Antibody Fv variants against a peptidase M48 domain-containing protein

The target was a peptidase M48 domain-containing protein from the Terrabacteria group: MKNFLYLIVQCTWGILQSLLGLINFLLHIRDRHYFYHGAVITEWNDKSSVSLGMFVFVTKEPYFYDKLKVEYTKDELLKRLLVHEYGHTLQSLILGPLYLIVIGIPSTLWGFLPNLHKKRKDEQISYFSFFTEGWANRLGEKVTGEKSMGNLVID

The starting Fv, numbered sequentially along each chain, was: VH: QVQLVQSGAEVKKPGASVKVSCKASGYTFTKHNLNWVRQAPRQGLEWMGMIIPREGITRYAQKFKDRVTMTRDTSTSTVYMELSSLRSEDTAVYYCARQDRKGSLNLGFAYWGQGTLVTVSS VL: DIVMTQTPLSLSVTPGQPASISCRSSESLLDSNGNNNLYWYLHKPGQPPQLLIYLASNRASGVPDRFSGSGSGTDFTLKISRVEAEDVGVYYCMQLLYPIQTFGGGTKVEIK

Predicted starting complex, target first:
Amino acid sequence: MKNFLYLIVQCTWGILQSLLGLINFLLHIRDRHYFYHGAVITEWNDKSSVSLGMFVFVTKEPYFYDKLKVEYTKDELLKRLLVHEYGHTLQSLILGPLYLIVIGIPSTLWGFLPNLHKKRKDEQISYFSFFTEGWANRLGEKVTGEKSMGNLVID
Amino acid sequence: QVQLVQSGAEVKKPGASVKVSCKASGYTFTKHNLNWVRQAPRQGLEWMGMIIPREGITRYAQKFKDRVTMTRDTSTSTVYMELSSLRSEDTAVYYCARQDRKGSLNLGFAYWGQGTLVTVSS
Amino acid sequence: DIVMTQTPLSLSVTPGQPASISCRSSESLLDSNGNNNLYWYLHKPGQPPQLLIYLASNRASGVPDRFSGSGSGTDFTLKISRVEAEDVGVYYCMQLLYPIQTFGGGTKVEIK
Repeated sequence: MKNFLYLIVQCTWGILQSLLGLINFLLHIRDRHYFYHGAVITEWNDKSSVSLGMFVFVTKEPYFYDKLKVEYTKDELLKRLLVHEYGHTLQSLILGPLYLIVIGIPSTLWGFLPNLHKKRKDEQISYFSFFTEGWANRLGEKVTGEKSMGNLVID
Repeated sequence: QVQLVQSGAEVKKPGASVKVSCKASGYTFTKHNLNWVRQAPRQGLEWMGMIIPREGITRYAQKFKDRVTMTRDTSTSTVYMELSSLRSEDTAVYYCARQDRKGSLNLGFAYWGQGTLVTVSS
Repeated sequence: DIVMTQTPLSLSVTPGQPASISCRSSESLLDSNGNNNLYWYLHKPGQPPQLLIYLASNRASGVPDRFSGSGSGTDFTLKISRVEAEDVGVYYCMQLLYPIQTFGGGTKVEIK
């Protein structure tokens, strides 16, 4: 029942990002896929991860693993990253067409602008302290009951 | 100035437990992992485990896994190491040590507590 | 667990002469960023251990320049160019690349 409602809202209210996600899913059709709380998960070969509507594309080899491998196993980090990315799908449910503007653009700028990346690295600021990322953590944890990325410092 | 101050020496009987504290000051407590290292007489340094203060997550050496518990209190910036079912072989000096970082670089353990002698005798 | 093997077990050195301590790990300590996660400590009785070298070759703050570290992958060396009386103690290598950290067995350095 909850997964059916999730699907309906993602395919209606969240249709713009879910169509982008579907296109990317089809481009990676040969990768491993599975369901997670209604979302479609693709384990792709990129070292980064992204969420588009009901579709999540999760790394098997996170680019930040070497920084954290003294404290955390790869499996622990991958599970936590999945919860975080699933949280982005919940933002898509809430915001619908506004997801790409309210979350997508600010999150992309936070992640990729060189001056912001340098600031996070120099001051050891958590990527997940930014409102788009922190909110994804809280939503993912609330719905799944599993630990997200929290305030881990990955830069 | 970074400082790690440990609780005082203890004398225990076999089968008892000991809880050693390590109070941190001079830095942001949650930004650095704390480690416990011991040295028994005529023995080398032995890593017992670590705690990640931000999350309370612990990692223990296999030798101590069933007997050691590490906890922290973020409000007092203090880490505790409790070792149970004490044996005479557990007589040692116990140190806490801070793992240092510069960005993503691991700088090792530059800051150590003064050490706590735990003597286990009947 | 990563096994760290030090040689020799002890070393008796005439003051002013060089000393060399070897450390071998059971697996490579080189991370994907090109850093060797190997650390050297000196432990004198009655004092906490002192960090000498971090990341295989970098001297810690306050460490005299007569101490140097080298090596990569699985084989590492600590050199003391001129041993002084204050250098007496037990030297340990340690790996910090993997979640279960391990020390070498130690090398006792004495003045002859």

Every structure and outcome here was computed, so the verdicts reflect predictions rather than measured affinities.

Step 1, heavy R59E/light N33S, was expected to hurt badly relative to the starting design, which served as the first reference. Heavy R59 in CDR-H2 had formed a salt bridge with target E76 and a hydrogen bond to the backbone of target E71, while light N33 in CDR-L1 had only grazed target D66. The variant could not be placed reliably. Repulsion between glutamates was a plausible cause, though the paired edits could not be separated.

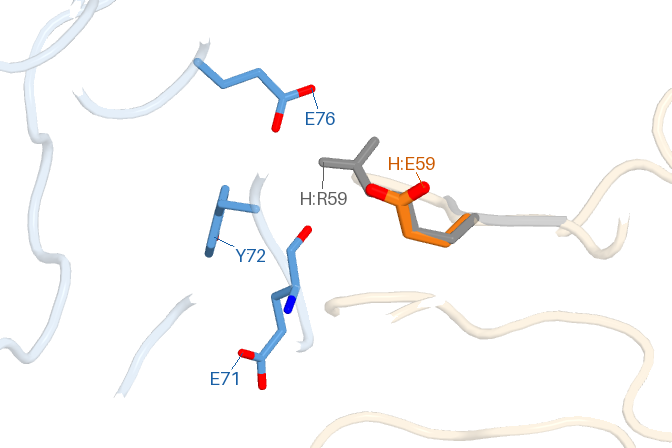
Heavy R59E, overlaid on the reference pose, with the old side chain gray, the new one orange and target E71, Y72 and E76 blue. The close-ups each come from a single predicted structure, whose polar contacts are dashed; the text counts only contacts that most of the models share.

Step 2 made heavy R59K alone, which was expected to hurt. Lysine kept the positive charge, yet no dependable binding mode emerged. This suggested that reaching both target E76 and the E71 backbone took the length and branched hydrogen-bonding group of arginine.

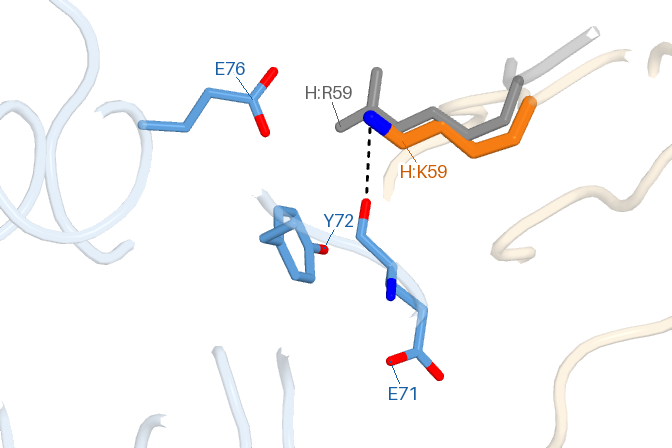
Heavy R59K beside target E71, Y72 and E76.

In step 3, heavy I52M/S104I was expected to hurt a great deal. Heavy I52 in CDR-H2 had rested against target E71 and Y72, and heavy S104 in CDR-H3 against target K67. With a flexible methionine at one site and a bulkier, nonpolar isoleucine at the other, the placement became uncertain. Either change in shape could have been responsible.

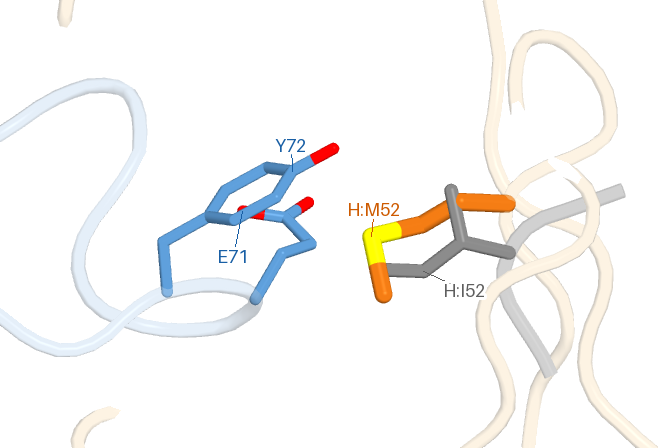
Heavy I52M with target E71 and Y72.

Light L96M, in step 4, was expected to help greatly and was carried forward in the new reference. Both leucine and methionine at this CDR-L3 position only brushed target V70, although heavy M50 in CDR-H2 now settled against that valine. The unbranched side chain may have let its neighbours fit better, but the direct contacts did not explain so large a gain.

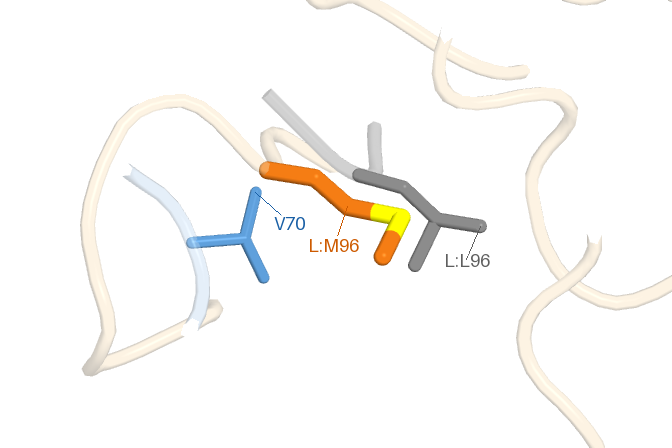
Light L96M near target V70.

Step 5 introduced heavy R101Q and was expected to hurt severely. From CDR-H3, the arginine had paired with target E71 and donated a hydrogen bond to the backbone of target K67. Glutamine is shorter and cannot form a salt bridge, which probably explained why the variant had no trustworthy pose.

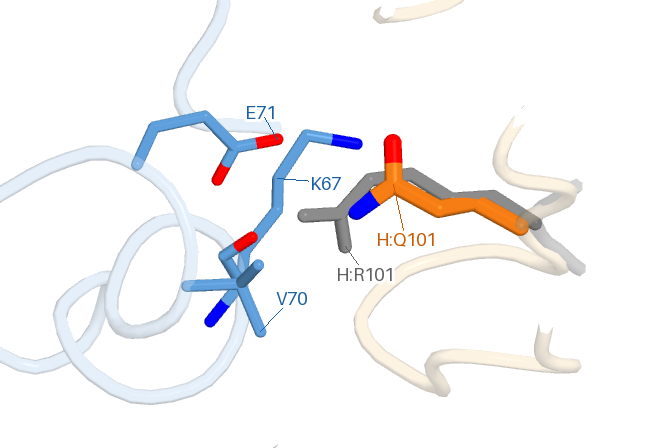
Heavy R101Q, overlaid on the reference pose, with target K67, V70 and E71.

Heavy S104D came in step 6 and was expected to hurt substantially. Aspartate kept the serine's contact with target K67 and added a salt bridge to it, while heavy M50 lost its contact with target V70. The local contacts gave no clear reason for the drop. One possibility was that stripping water from the carboxylate cost more than the new ion pair returned.

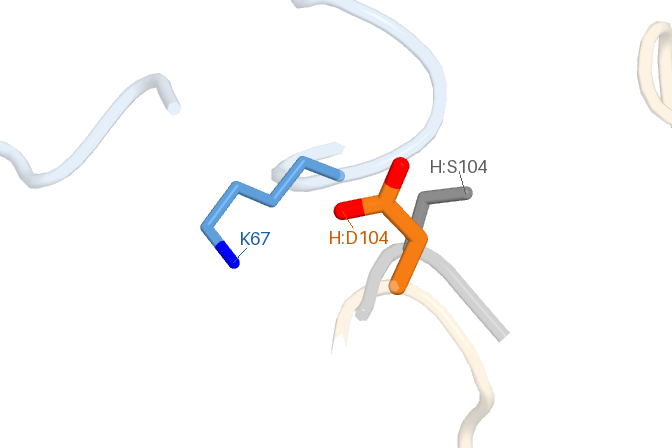
Heavy S104D next to target K67.

Step 7, light N37F in CDR-L1, was expected to hurt. The asparagine had skimmed target K69, and the phenylalanine merely skimmed target V70 instead. Meanwhile, heavy M50 came away from target V70 and light N33 from target D66. The ring seemed to disturb its neighbours without finding a useful surface of its own.

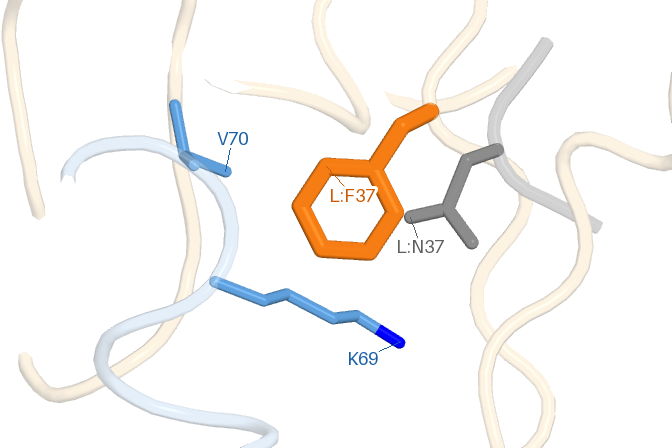
Light N37F with target K69 and V70.

In step 8, light P99I was expected to help, and it joined light L96M in the reference. The CDR-L3 proline had contacted only target V70, whereas isoleucine lay along V70, E71, Y72 and T73. CDR-L1 also engaged more closely: light D31 met target D66, the light N33 backbone hydrogen-bonded to that aspartate, and light N37 hydrogen-bonded to target K69. Broader packing, perhaps aided by a freer backbone, apparently outweighed the loss of the contact between heavy M50 and target V70.

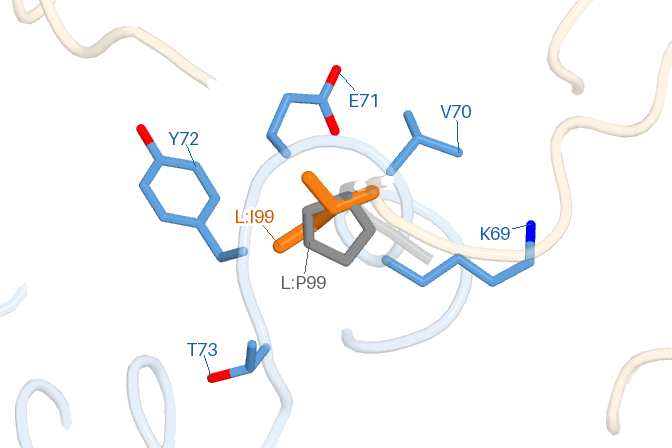
Light P99I alongside target K69, V70, E71, Y72 and T73.

Step 9, heavy G103R in CDR-H3, was expected to make little difference and was not kept. The backbone hydrogen bond to target K67 survived, and heavy M50 regained target V70. The new side chain formed a salt bridge with target D122 but also approached the positive target K121, so attraction and repulsion may have cancelled.

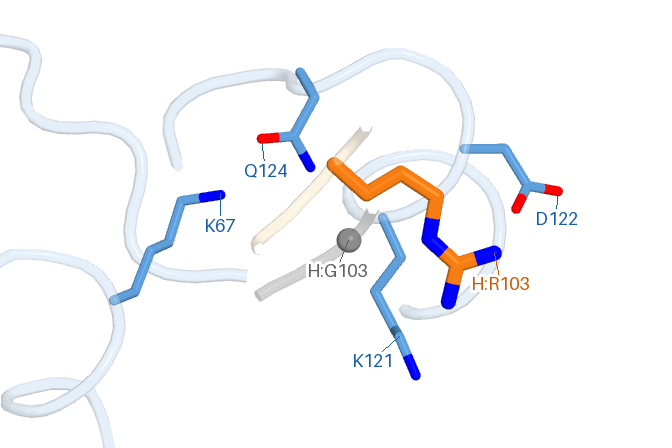
Heavy G103R among target K67, K121, D122 and Q124.

Heavy I52T, in step 10, was expected neither to help nor to hurt, so the reference kept isoleucine. Threonine stayed against target E71 but no longer reached Y72. At target D66, light N33 swapped its backbone hydrogen bond for a side-chain one, and light D31 lost its packing. The contact between heavy I52 and target Y72 therefore looked dispensable.

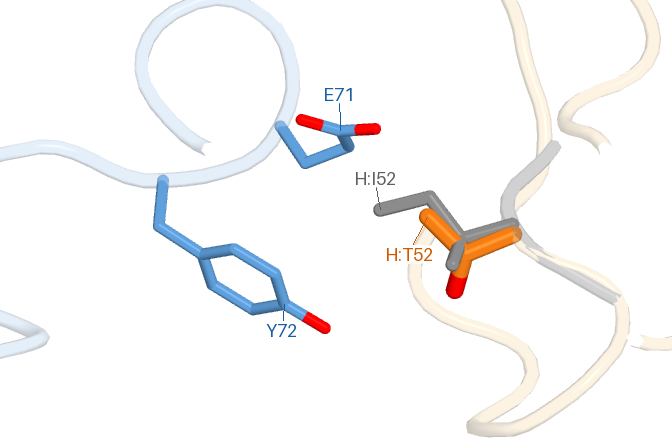
Heavy I52T with target E71 and Y72.

Step 11 combined heavy N33T/P53V, which was expected to help, and both edits entered the reference. In CDR-H1, threonine preserved the asparagine's hydrogen bond to target E71 while giving up its packing there. Heavy position 53 in CDR-H2 had no lasting target contact as either proline or valine. Light N33 and D31 shifted around target D66 as they had in step 10. These contacts did not account for the improvement. A change in loop shape was conceivable, but neither edit could be credited alone.

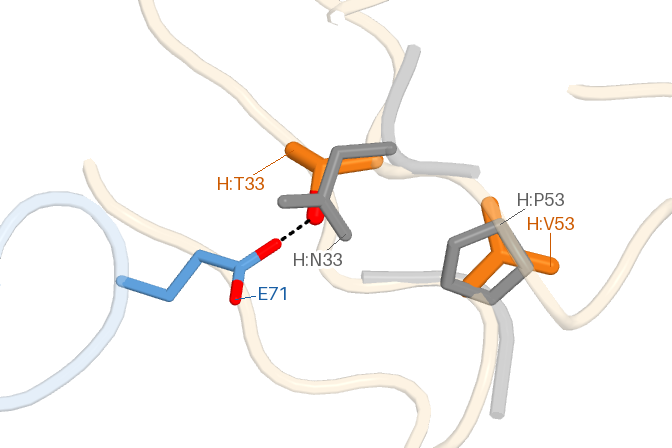
Heavy N33T/P53V with target E71.

In step 12, heavy Q99F/S104W was expected to leave things about the same, and the reference stood. In CDR-H3, phenylalanine pressed against target V70 and E71, which glutamine had hardly reached. Tryptophan retained the contact with target K67, extended to Y63 and F64, and hydrogen-bonded to the backbone of target D155. Light M96 also closed on target V70, the light L97 backbone bonded to target K69, and light D31 escaped the like charge of target D66. Why this richer interface brought no predicted benefit was unclear.

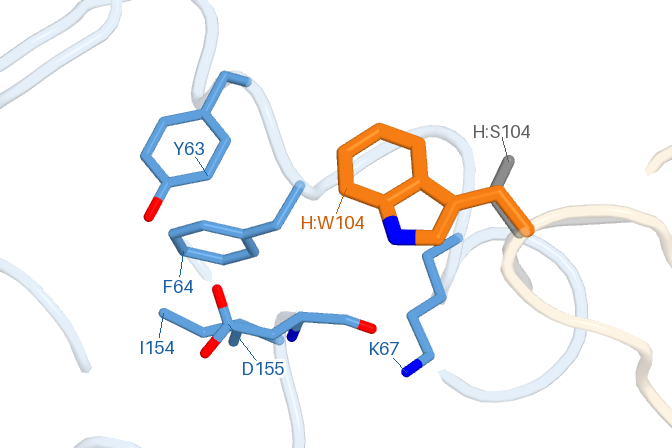
Heavy S104W with target Y63, F64, K67, I154 and D155.

Step 13, heavy I52M/light N33E, was expected to hurt. Methionine covered target E71 and Y72 as isoleucine had. Light E33 still touched target D66, but replaced the asparagine's hydrogen bond with a close pairing of negative charges. That repulsion was the more visible explanation, although a cost from methionine could not be excluded.

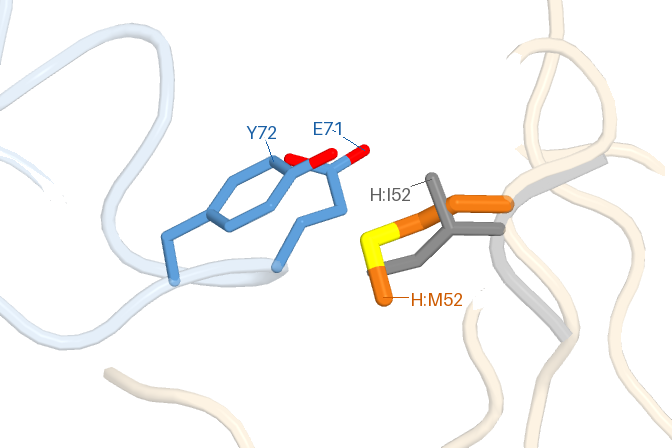
Heavy I52M against target E71 and Y72.

Heavy N106T/light D31E, in step 14, was expected to have little effect and was left out. Heavy position 106 in CDR-H3 remained at the fringe of target V70. Like the aspartate before it, light E31 formed a salt bridge with target K69 while sitting near the negative D66. The light L97 backbone gained a hydrogen bond to target K69, but target D66 lost its hydrogen bond from light S32 and its packing with light N33, plausibly an even trade.

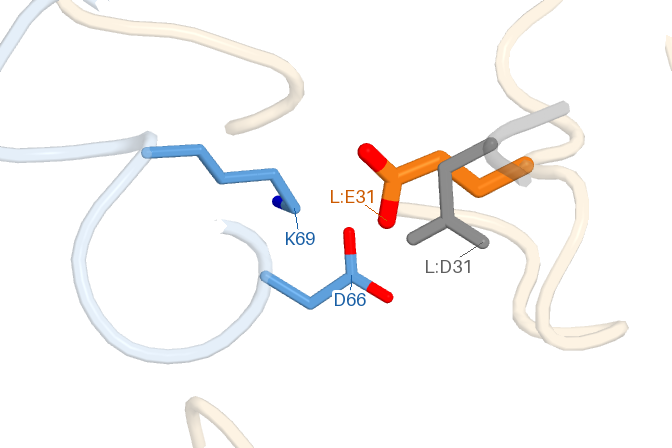
Light D31E with target D66 and K69.

Step 15 paired heavy R59E/light L97F and was expected to hurt sharply. Heavy R59 had still been holding target E76 and the E71 backbone, whereas light L97 in CDR-L3 had made only glancing contact with target K69 and V70. No reliable pose was found. The result echoed step 1 and pointed toward the charge reversal, though the phenylalanine was never tested alone.

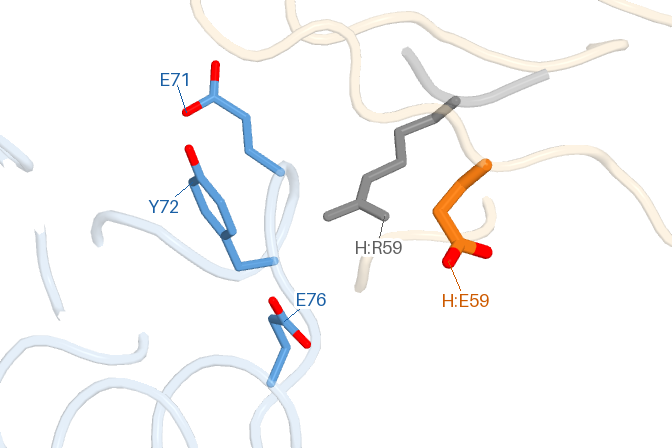
Heavy R59E near target E71, Y72 and E76.

In step 16, heavy T33R/R101W was expected to hurt. Tryptophan lay against target Q124, giving up the arginine's salt bridge to target E71 and its contacts with K67. Heavy R33 replaced the threonine's hydrogen bond with its own salt bridge to target E71 and packed against V70 and E71. Elsewhere, heavy K31 lost a hydrogen bond to the target E123 backbone, and heavy S104 left target K67. Supplying the charge from another loop apparently could not replace everything heavy R101 had done.

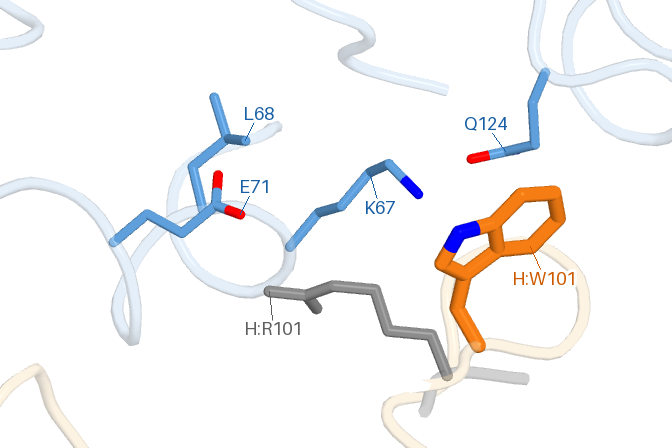
Heavy R101W with target K67, L68, E71 and Q124.

Step 17, heavy I52S, was expected to hurt. Serine stayed against target E71 and added a hydrogen bond to it, but lost target Y72, which heavy I57 now contacted. Heavy R101 lost its salt bridge to target E71, and light D31 its packing on target K69. Since threonine had been tolerated in an earlier reference, a beta-branched side chain here may have helped hold target E71 in place for heavy R101.

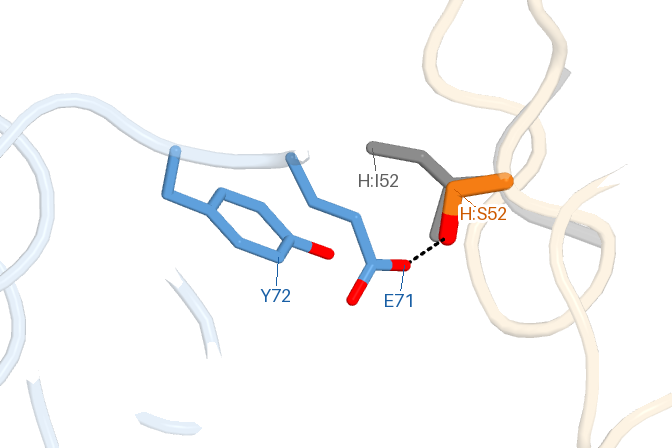
Heavy I52S with target E71 and Y72.

The best design overall was the reference from step 11, carrying heavy N33T/P53V and light L96M/P99I. It was predicted to be far better than the start, with a confidently modelled interface.

Its sequence was: VH: QVQLVQSGAEVKKPGASVKVSCKASGYTFTKHTLNWVRQAPRQGLEWMGMIIVREGITRYAQKFKDRVTMTRDTSTSTVYMELSSLRSEDTAVYYCARQDRKGSLNLGFAYWGQGTLVTVSS VL: DIVMTQTPLSLSVTPGQPASISCRSSESLLDSNGNNNLYWYLHKPGQPPQLLIYLASNRASGVPDRFSGSGSGTDFTLKISRVEAEDVGVYYCMQMLYIIQTFGGGTKVEIK

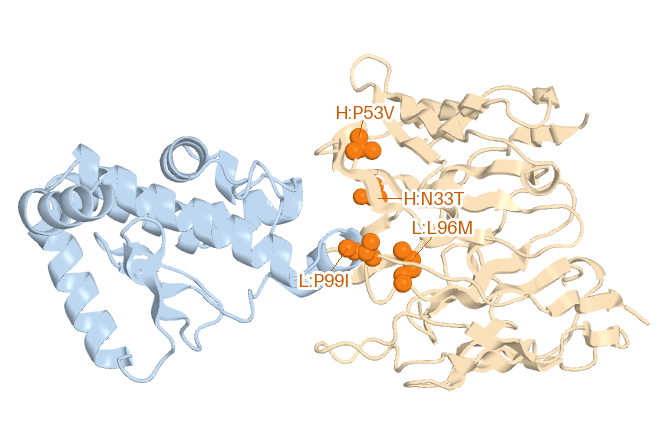
The whole final complex, with the target pale blue, the binder pale orange and the side chains that differ from the start as orange spheres.

The predictions favored a binder built around the target stretch from D66 to Y72, with E71 at its center. They favored arginine at heavy 59 and 101, each combining a salt bridge with a hydrogen bond to the target backbone. Around target E71, the preferred arrangement had a small hydrogen-bonding residue at heavy 33, methionine packing from heavy 50, and isoleucine or threonine at heavy 52. Heavy E55 engaged target Y72 and R80 but was never varied. On the light chain, the predictions favored methionine at 96 and isoleucine at 99, with polar CDR-L1 side chains facing target D66 and K69.

The predictions argued against replacing either arginine, even with lysine at heavy 59, and against aspartate at heavy 104, serine at heavy 52 and phenylalanine at light 37. An acid at light 33 was also suspect, though it was tested only in a pair. Extra salt bridges or aromatic contacts from CDR-H3 brought no predicted gain, so preserving the network around target E71 appeared to matter more than extending that loop's reach.